# Reshaping a nanobody against Streptomyces Cas2

An aspartate stands out on one helix of the target, a negative charge among leucine, alanine and isoleucine side chains. This helix, a loop and a neighbouring strand form the site considered here on the CRISPR-associated endoribonuclease Cas2 from Streptomyces. The binder is a nanobody. All structures and outcomes below are computed predictions, and real binding may differ.

The target sequence is: MMDLLLTYDVDTTSPEGAKRLRRVAKLCEGYGLRVQKSVFEIVADDAELLRLLARIDSTIDTERDSIRIYRLPHNGLADVQTLGIARVQSHRDDLVL

The starting nanobody is: QVQLQESGGGLVQSGGSLRLSCAASRNISKFFLMGWYRQAPGNQRELVASIFNDGGTNYVDSVKGRFTISRDIAENTVYLQMNSLNPEDTAVYYCKGSRLLGGRLVSYWGKGTQVTVSS

Backbone model:
Amino acid sequence: MMDLLLTYDVDTTSPEGAKRLRRVAKLCEGYGLRVQKSVFEIVADDAELLRLLARIDSTIDTERDSIRIYRLPHNGLADVQTLGIARVQSHRDDLVL
Amino acid sequence: QVQLQESGGGLVQSGGSLRLSCAASRNISKFFLMGWYRQAPGNQRELVASIFNDGGTNYVDSVKGRFTISRDIAENTVYLQMNSLNPEDTAVYYCKGSRLLGGRLVSYWGKGTQVTVSS
């Protein structure tokens, strides 16, 4: 199992881009914990990571969108400091900022 | 820098077979995913088949049972065996390779090879 941080920046200047953003977020929600609007904490084995990457690759426009995956040290997701609200964001966003 | 070069396209009669090759300039074991896409005139480019670096494969429903993706790591080449071709398979076929480079998802495309299936 690997501790991963996945971040994305999808070009939403078009309706097609807005659709890609929603689809990327939905894919990532199936694999990990949404900690920011475009940031997911993921615990996955190699096979799970490969399947996620393949789905994202088929969803994004690699000329317009950017995906970054950071492999953290073992148990690196347990060593996170936060300021402000530390709740997981959801599609029904119930946080008051 | 990675270059992908497709070959093996051409004109074939309906019911025929073709084998496409995609030669990579670098070790294909570096790609977590390689695949074939196709684009017919007036259409968007669509996935046809893909192969993971662990050997797992995916196919679009319209080609299942007729097309087979494979690879030869020693030759740095990915293949698409296309059997029972029909005119609807006519398109430009593109090879795509995707990898992580410093944590960034990066994709490379070949220039494409024409496949034309006559009735």

Residues are numbered sequentially along each chain, without an antibody scheme. At the outset, binder Lys96, Ser98 and Ser107 in CDR3 surround the aspartate, target Asp57. Binder Phe32 and Leu33 in CDR1, Phe52 in CDR2 and Leu100 in CDR3 cover target Leu50, Leu53 and Ala54, while the CDR3 backbone pairs with the strand. Each step makes one or more swaps in the best design so far, called the template.

## Ser98Glu

With Ser98Glu introduced, predicted affinity falls sharply. The serine hydrogen-bonds to target Asp57, whereas the variant cannot be placed reliably on the target. Glutamate probably brings both excess length and a repelling charge to the aspartate.

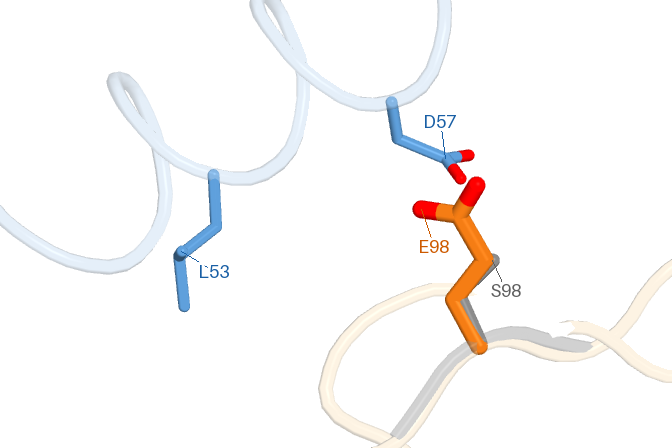
Ser98Glu is overlaid on the earlier pose, with the old side chain gray, the new one orange, and target Leu53 and Asp57 blue. The close-ups each come from a single predicted structure, whose polar contacts are dashed; the description keeps to bonds found in a majority of the models.

## Leu105Glu

Leu105Glu takes modelled binding far below that of the template. The leucine rests against target Asp57 and shares a backbone hydrogen bond with Ile67. No dependable pose remains, suggesting again that an acid is unwelcome beside Asp57.

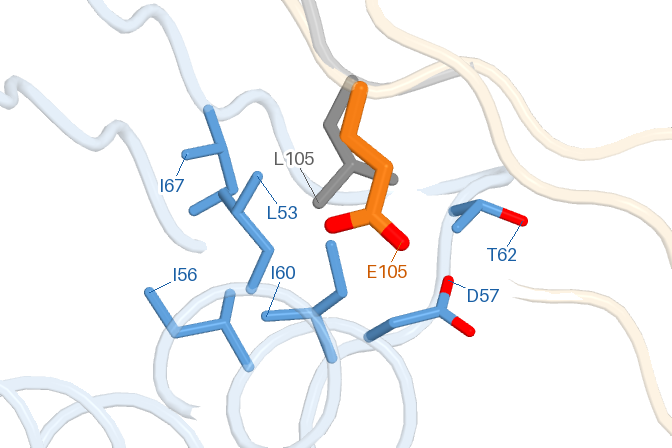
Leu105Glu is overlaid on the earlier pose near target Ile56, Asp57, Ile60 and Ile67.

## Asn53Ser

According to the prediction, Asn53Ser makes the binder better at holding the target. Both side chains only graze target Leu50, so local contacts do not explain the gain, although binder Leu105 now also reaches target Ile56. The variant becomes the template.

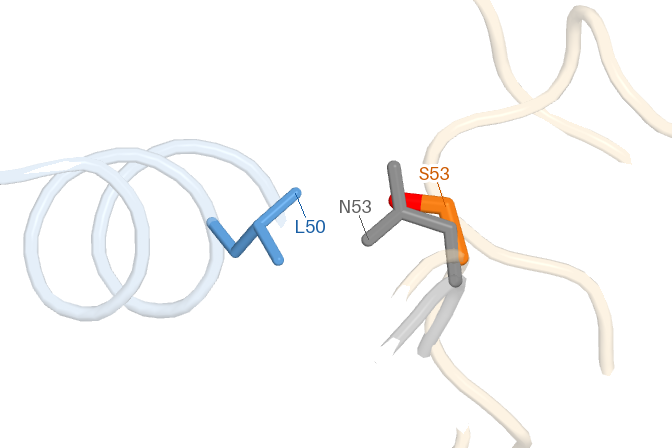
Asn53Ser is shown beside target Leu50.

## Phe32Asn, Asp54Thr, Arg104Pro and Ser107Val

The sequence containing these four swaps is predicted to bind far more loosely. In the template, binder Phe32 and Asp54 lie against target Leu53 and Leu50 respectively, binder Arg104 is near target Arg68, and binder Ser107 hydrogen-bonds to target Asp57. The variant has no credible placement. Lost packing, a lost hydroxyl or proline's constraint on the backbone could each contribute.

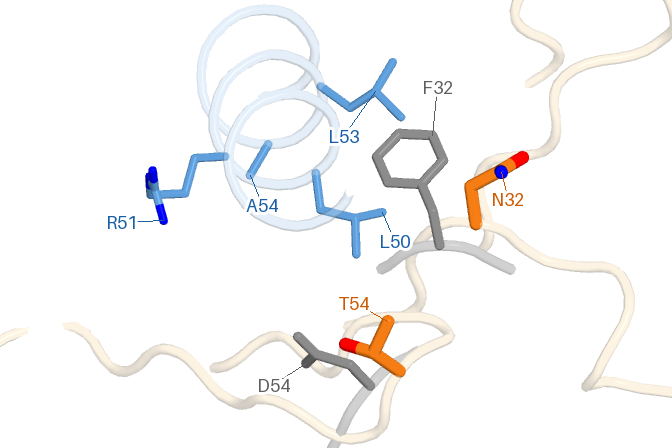
Phe32Asn and Asp54Thr appear with target Leu50, Arg51, Leu53 and Ala54.

## Lys96Arg and Gly103His

Compared with the template, Lys96Arg with Gly103His produces much looser computed binding. The lysine engages both the charge and the backbone of target Asp57, and the glycine pairs with the backbone of target Ile69. The pose becomes uncertain although the positive charge is kept, so altered shape at either position may be responsible.

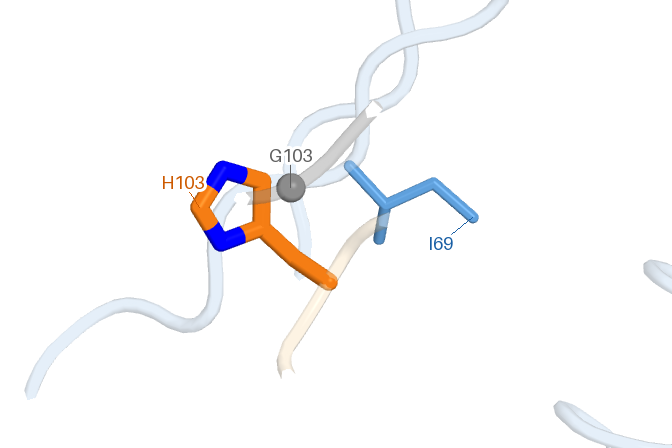
Gly103His is shown next to target Ile69.

## Ser98Thr and Gly103Arg

For Ser98Thr and Gly103Arg, expected binding gets much worse. The hydrogen bonds to target Asp57 and Ile69 can no longer be assigned, because no pose is trustworthy. Threonine's extra methyl may crowd the aspartate, or arginine may repel target Arg68; this step cannot separate the two.

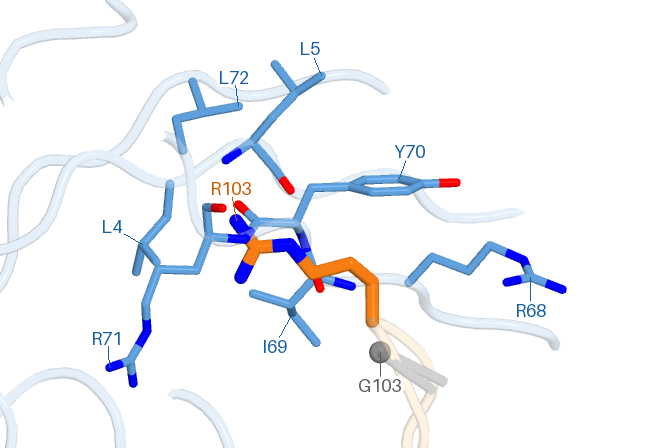
Gly103Arg is superimposed on the earlier pose beside target Arg68, Ile69 and Tyr70.

## Arg104Gly

With Arg104Gly in place, predicted affinity holds about steady. The swap removes a positive charge from beside target Arg68, leaving a glycine that brushes Ile67 and Arg68, and the backbone of binder Gly102 gains a hydrogen bond to that arginine. Relieving the repulsion seems insufficient, perhaps because glycine also loosens the loop. The template keeps Arg104.

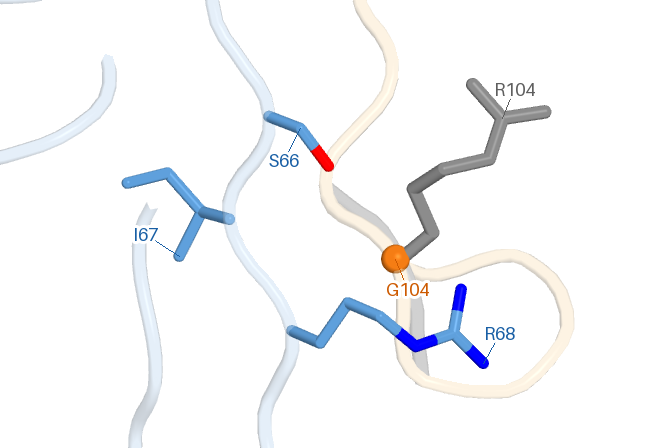
Arg104Gly appears with target Ser66, Ile67 and Arg68.

## Phe32Trp, Asp54Ser, Gly103Gln and Ser107Val

These four swaps send modelled binding steeply down from the template. The original residues touch the target's helix, loop and strand, and their replacements yield no settled pose. Tryptophan adds bulk and valine cannot reproduce the hydroxyl's bond to target Asp57, but no swap is isolated.

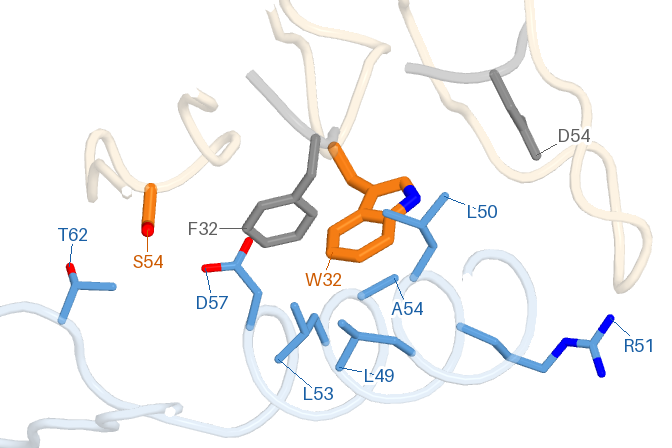
Phe32Trp and Asp54Ser are shown with target Leu50, Leu53, Ala54 and Asp57.

## Leu105Ile

In the prediction, Leu105Ile makes the binder worse at holding the target. Leucine contacts target Ile56 and Asp57; isoleucine contacts Leu53, Ile56 and Ile67 but loses the backbone bond to Ile67. New contacts of binder Phe32 with target Asp57, and of binder Asp54 with target Arg51, do not compensate. Branching next to the backbone may fit this position poorly.

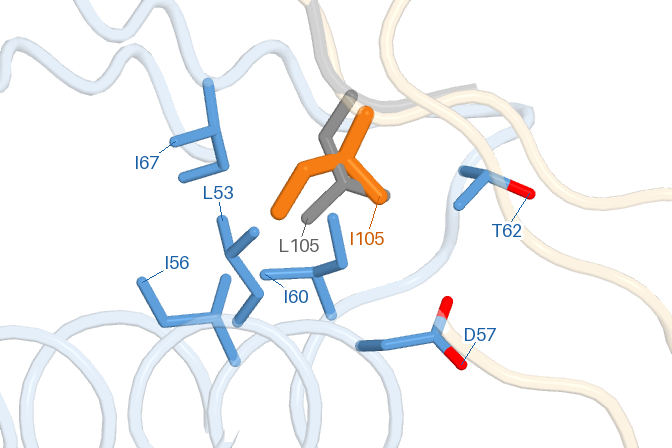
Leu105Ile is shown among target Leu53, Ile56, Asp57 and Ile67.

## Phe32Leu and Ser107Val

The sequence carrying Phe32Leu and Ser107Val is expected to bind much more loosely. It gives up an aromatic ring on target Leu53 and a hydroxyl bonded to Asp57, and its placement is unresolved. Every variant with Ser107Val has fared badly, but each also replaces Phe32, so the two effects remain entangled.

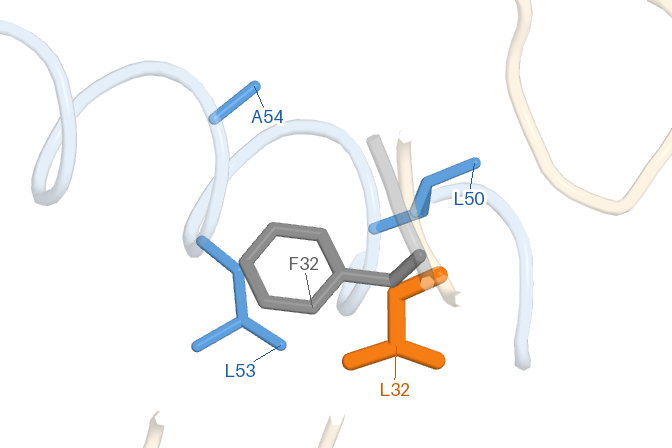
Phe32Leu appears beside target Leu50, Leu53 and Ala54.

## Ser53His and Ser107Gln

Relative to the template, Ser53His with Ser107Gln produces tighter predicted binding. Histidine settles against target Leu50, which serine only grazes. Where binder Ser107 hydrogen-bonds to target Asp57 alone, glutamine bonds to the side chains and backbones of both Asp57 and Thr62, plausibly because its amide reaches farther and both donates and accepts. Binder Phe32 spreads across more of the helix, while binder Asp54, Lys96 and Leu105 shed some contact. Both swaps are carried forward and share the credit.

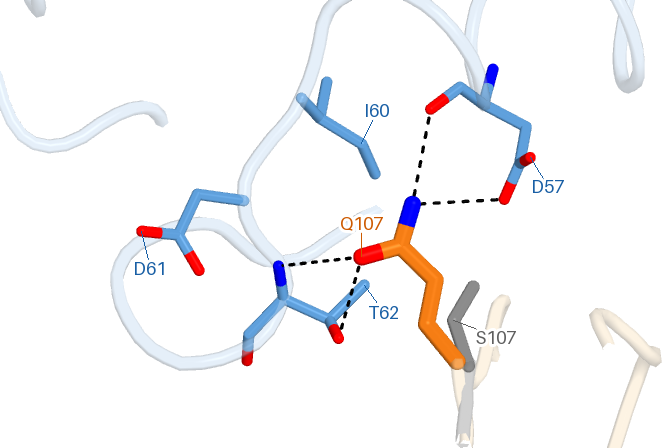
Ser107Gln is shown with target Asp57, Ile60, Asp61 and Thr62.

## Phe52Arg and Ser98Asn

When it comes to Phe52Arg and Ser98Asn, computed binding gets far worse. The phenylalanine covers target Leu50, Arg51 and Ala54, and the serine bonds to Asp57; the variant finds no convincing pose. Arginine may be ill suited to a greasy patch beside another arginine, and asparagine may be too large for the serine's place.

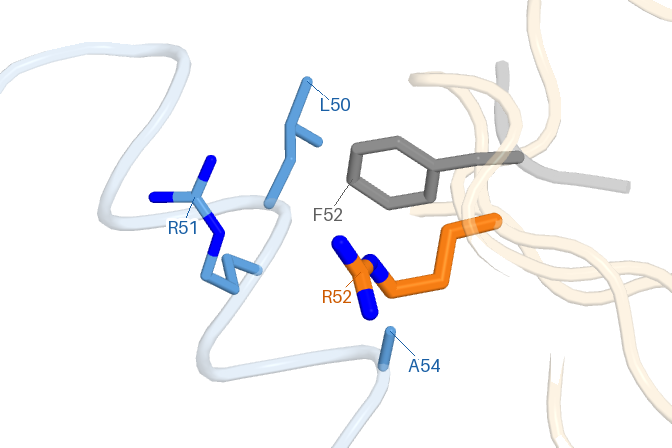
Phe52Arg appears with target Leu50, Arg51 and Ala54.

## Gly103Asn and Arg104Glu

With Gly103Asn and Arg104Glu introduced, predicted affinity rises. Asparagine keeps the backbone bond to target Ile69 and adds packing against Ile69 and Tyr70. Glutamate turns the repulsion with target Arg68 into a salt bridge and hydrogen-bonds to Ser66. Since merely removing the binder's arginine changes little, the new contacts probably matter, though neither swap is tested alone. Both enter the template.

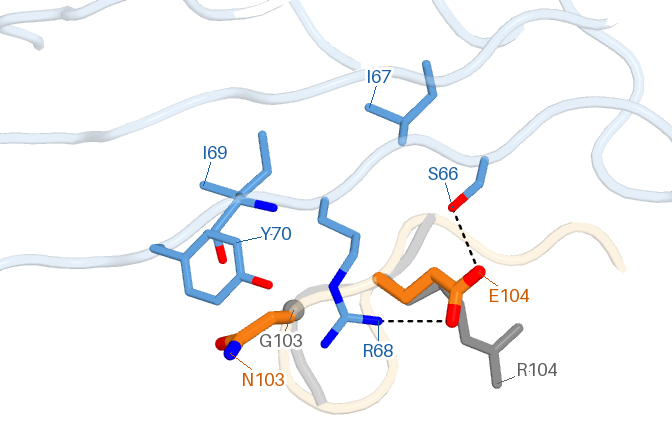
Gly103Asn and Arg104Glu are shown along target Ser66 to Tyr70.

## Phe32Val, Phe52Val, Ser98Asp and Leu105Phe

These four swaps leave modelled binding far below the template's, and the pose in doubt. The valines shrink two rings that cover the target helix, aspartate puts an acid where serine bonds to target Asp57, and phenylalanine enlarges a leucine lodged against target Asp57, Ile60 and Ile67. Any of these could be costly.

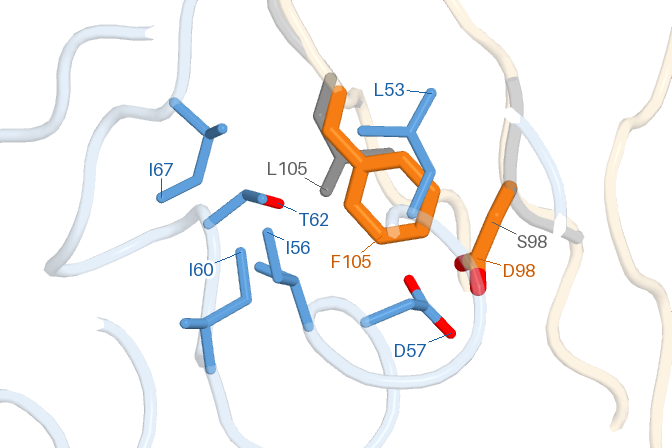
Leu105Phe and Ser98Asp are overlaid on the earlier pose near target Asp57, Ile60 and Ile67.

## Lys30Ile, Leu33Ile, Phe52Leu and His53Ser

According to the prediction, these four swaps improve the binder's hold on the target. Binder position 30 makes no lasting contact before or after, and position 33 stays on target Ala54. Binder Leu52 keeps only the ring's contact with target Leu50, which binder Ser53 now merely brushes and binder Asp54 regains. Binder Phe32 and Gln107 lose a little packing. The contacts do not readily explain the gain, and all four swaps are retained.

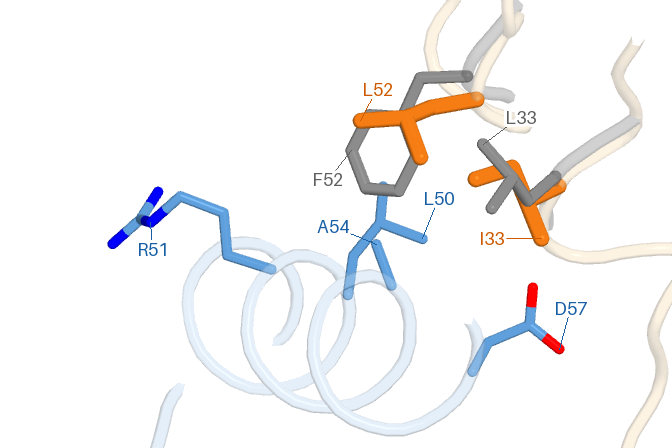
Phe52Leu and Leu33Ile appear with target Leu50, Arg51, Ala54 and Asp57.

## Leu100Ile, Asn103Ser, Glu104Ser and Gln107Glu

The sequence with these four swaps is predicted to bind far more loosely. Binder position 100 still meets target Leu53, and both serines hydrogen-bond to target Arg68, but the salt bridge there is gone. Binder Glu107 still bonds to target Thr62, yet presents a negative charge to Asp57 where glutamine offers hydrogen bonds. Binder Lys96 also loses its bond to that residue's backbone. Poorer charge matching is a likely cause.

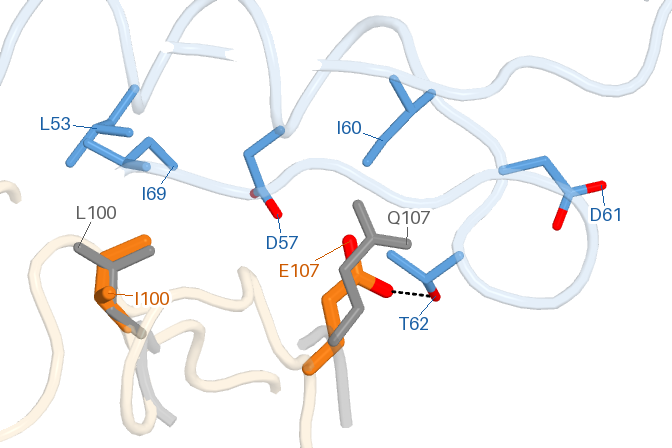
Gln107Glu and Leu100Ile are shown with target Leu53, Asp57 and Thr62.

## Lys96Asn and Asn103Val

Against the template, Lys96Asn with Asn103Val produces much weaker expected binding. The short, neutral asparagine loses the lysine's hold on target Asp57. Valine preserves the backbone bond to target Ile69 and lies against Arg68 and Tyr70, while other CDR3 contacts with target Ser66, Ile60 and Thr62 thin out. The missing salt bridge is a plausible cause, though not an isolated one.

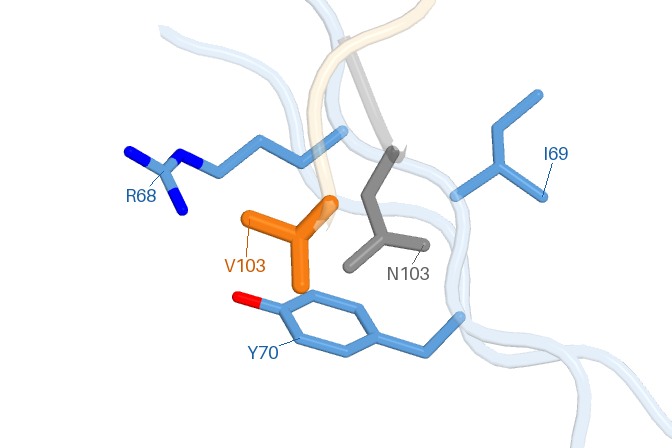
Asn103Val appears beside target Arg68, Ile69 and Tyr70.

## Ile33Thr and Leu105Ile

For Ile33Thr and Leu105Ile, computed binding gets much worse. The more polar threonine leaves target Ala54 and scarcely reaches Asp57. Binder Ile105 keeps the leucine's contacts and adds target Leu53 and Ile56, but binder Lys96 and Gln107 lose hydrogen bonds to target Asp57 and Thr62 respectively. As when it is tried alone, the isoleucine's wider packing accompanies a poorer result.

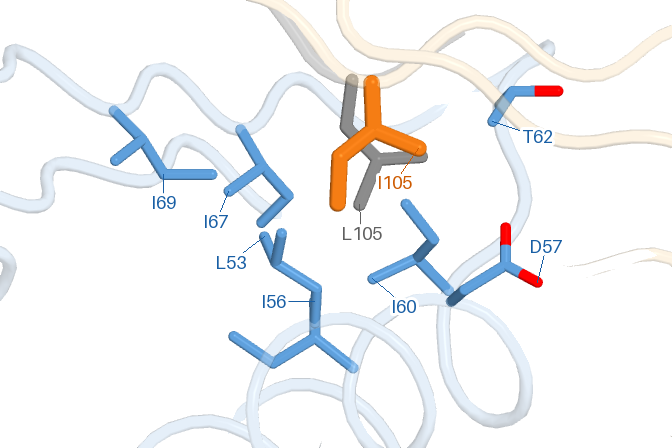
Leu105Ile is shown among target Leu53, Ile56, Ile60 and Ile67.

## Ser53Arg

With Ser53Arg introduced, predicted affinity is essentially unchanged. Serine only skims target Leu50 and arginine makes no persistent contact, as might be expected at the rim of an interface. The template keeps serine.

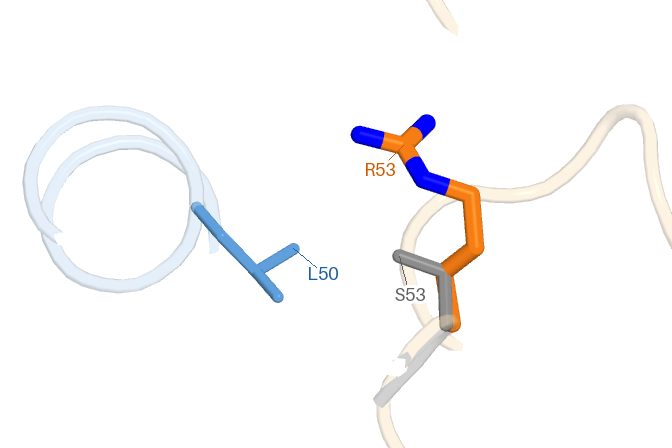
Ser53Arg is shown with target Leu50.

## What the target asks of a binder

The best design is the template formed by Lys30Ile, Leu33Ile, Phe52Leu and His53Ser, and it is predicted to bind far better than the starting nanobody, with a confidently modelled interface. It differs from the start by Lys30Ile, Leu33Ile, Phe52Leu, Asn53Ser, Gly103Asn, Arg104Glu and Ser107Gln.

Its sequence is: QVQLQESGGGLVQSGGSLRLSCAASRNISIFFIMGWYRQAPGNQRELVASILSDGGTNYVDSVKGRFTISRDIAENTVYLQMNSLNPEDTAVYYCKGSRLLGNELVQYWGKGTQVTVSS

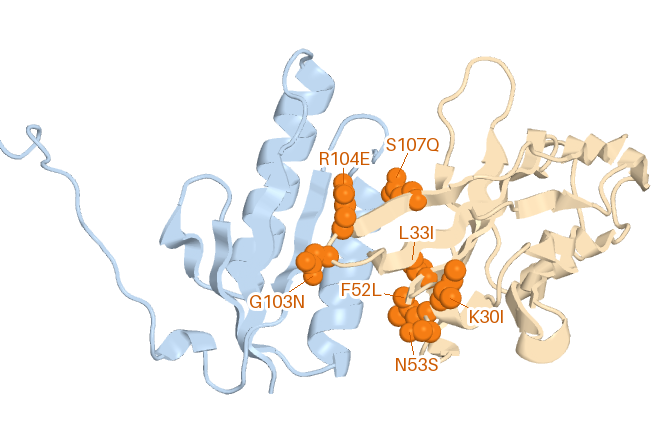
The final complex shows the target in pale blue and the binder in pale orange, with side chains that differ from the start as orange spheres.

The predictions favor a polar enclosure around target Asp57: lysine at binder position 96 for the salt bridge, a small serine at 98, and glutamine at 107 linking the aspartate to target Thr62. They disfavor acids nearby, clearly at binder positions 98 and 105 and probably at 107.

Along the strand, they favor backbone pairing with target Ile67 and Ile69, together with binder Asn103 against target Tyr70 and binder Glu104 opposite target Arg68. Binder position 105 does best as leucine, with even isoleucine predicted to weaken binding.

Over target Leu50, Leu53 and Ala54, they favor a hydrophobic cover of binder Phe32, Ile33, Leu52 and Leu100. Replacing Phe32 or making this cover polar appears best avoided, although that evidence comes only from combined swaps. Binder position 53, at the edge, accepts side chains as different as serine and arginine.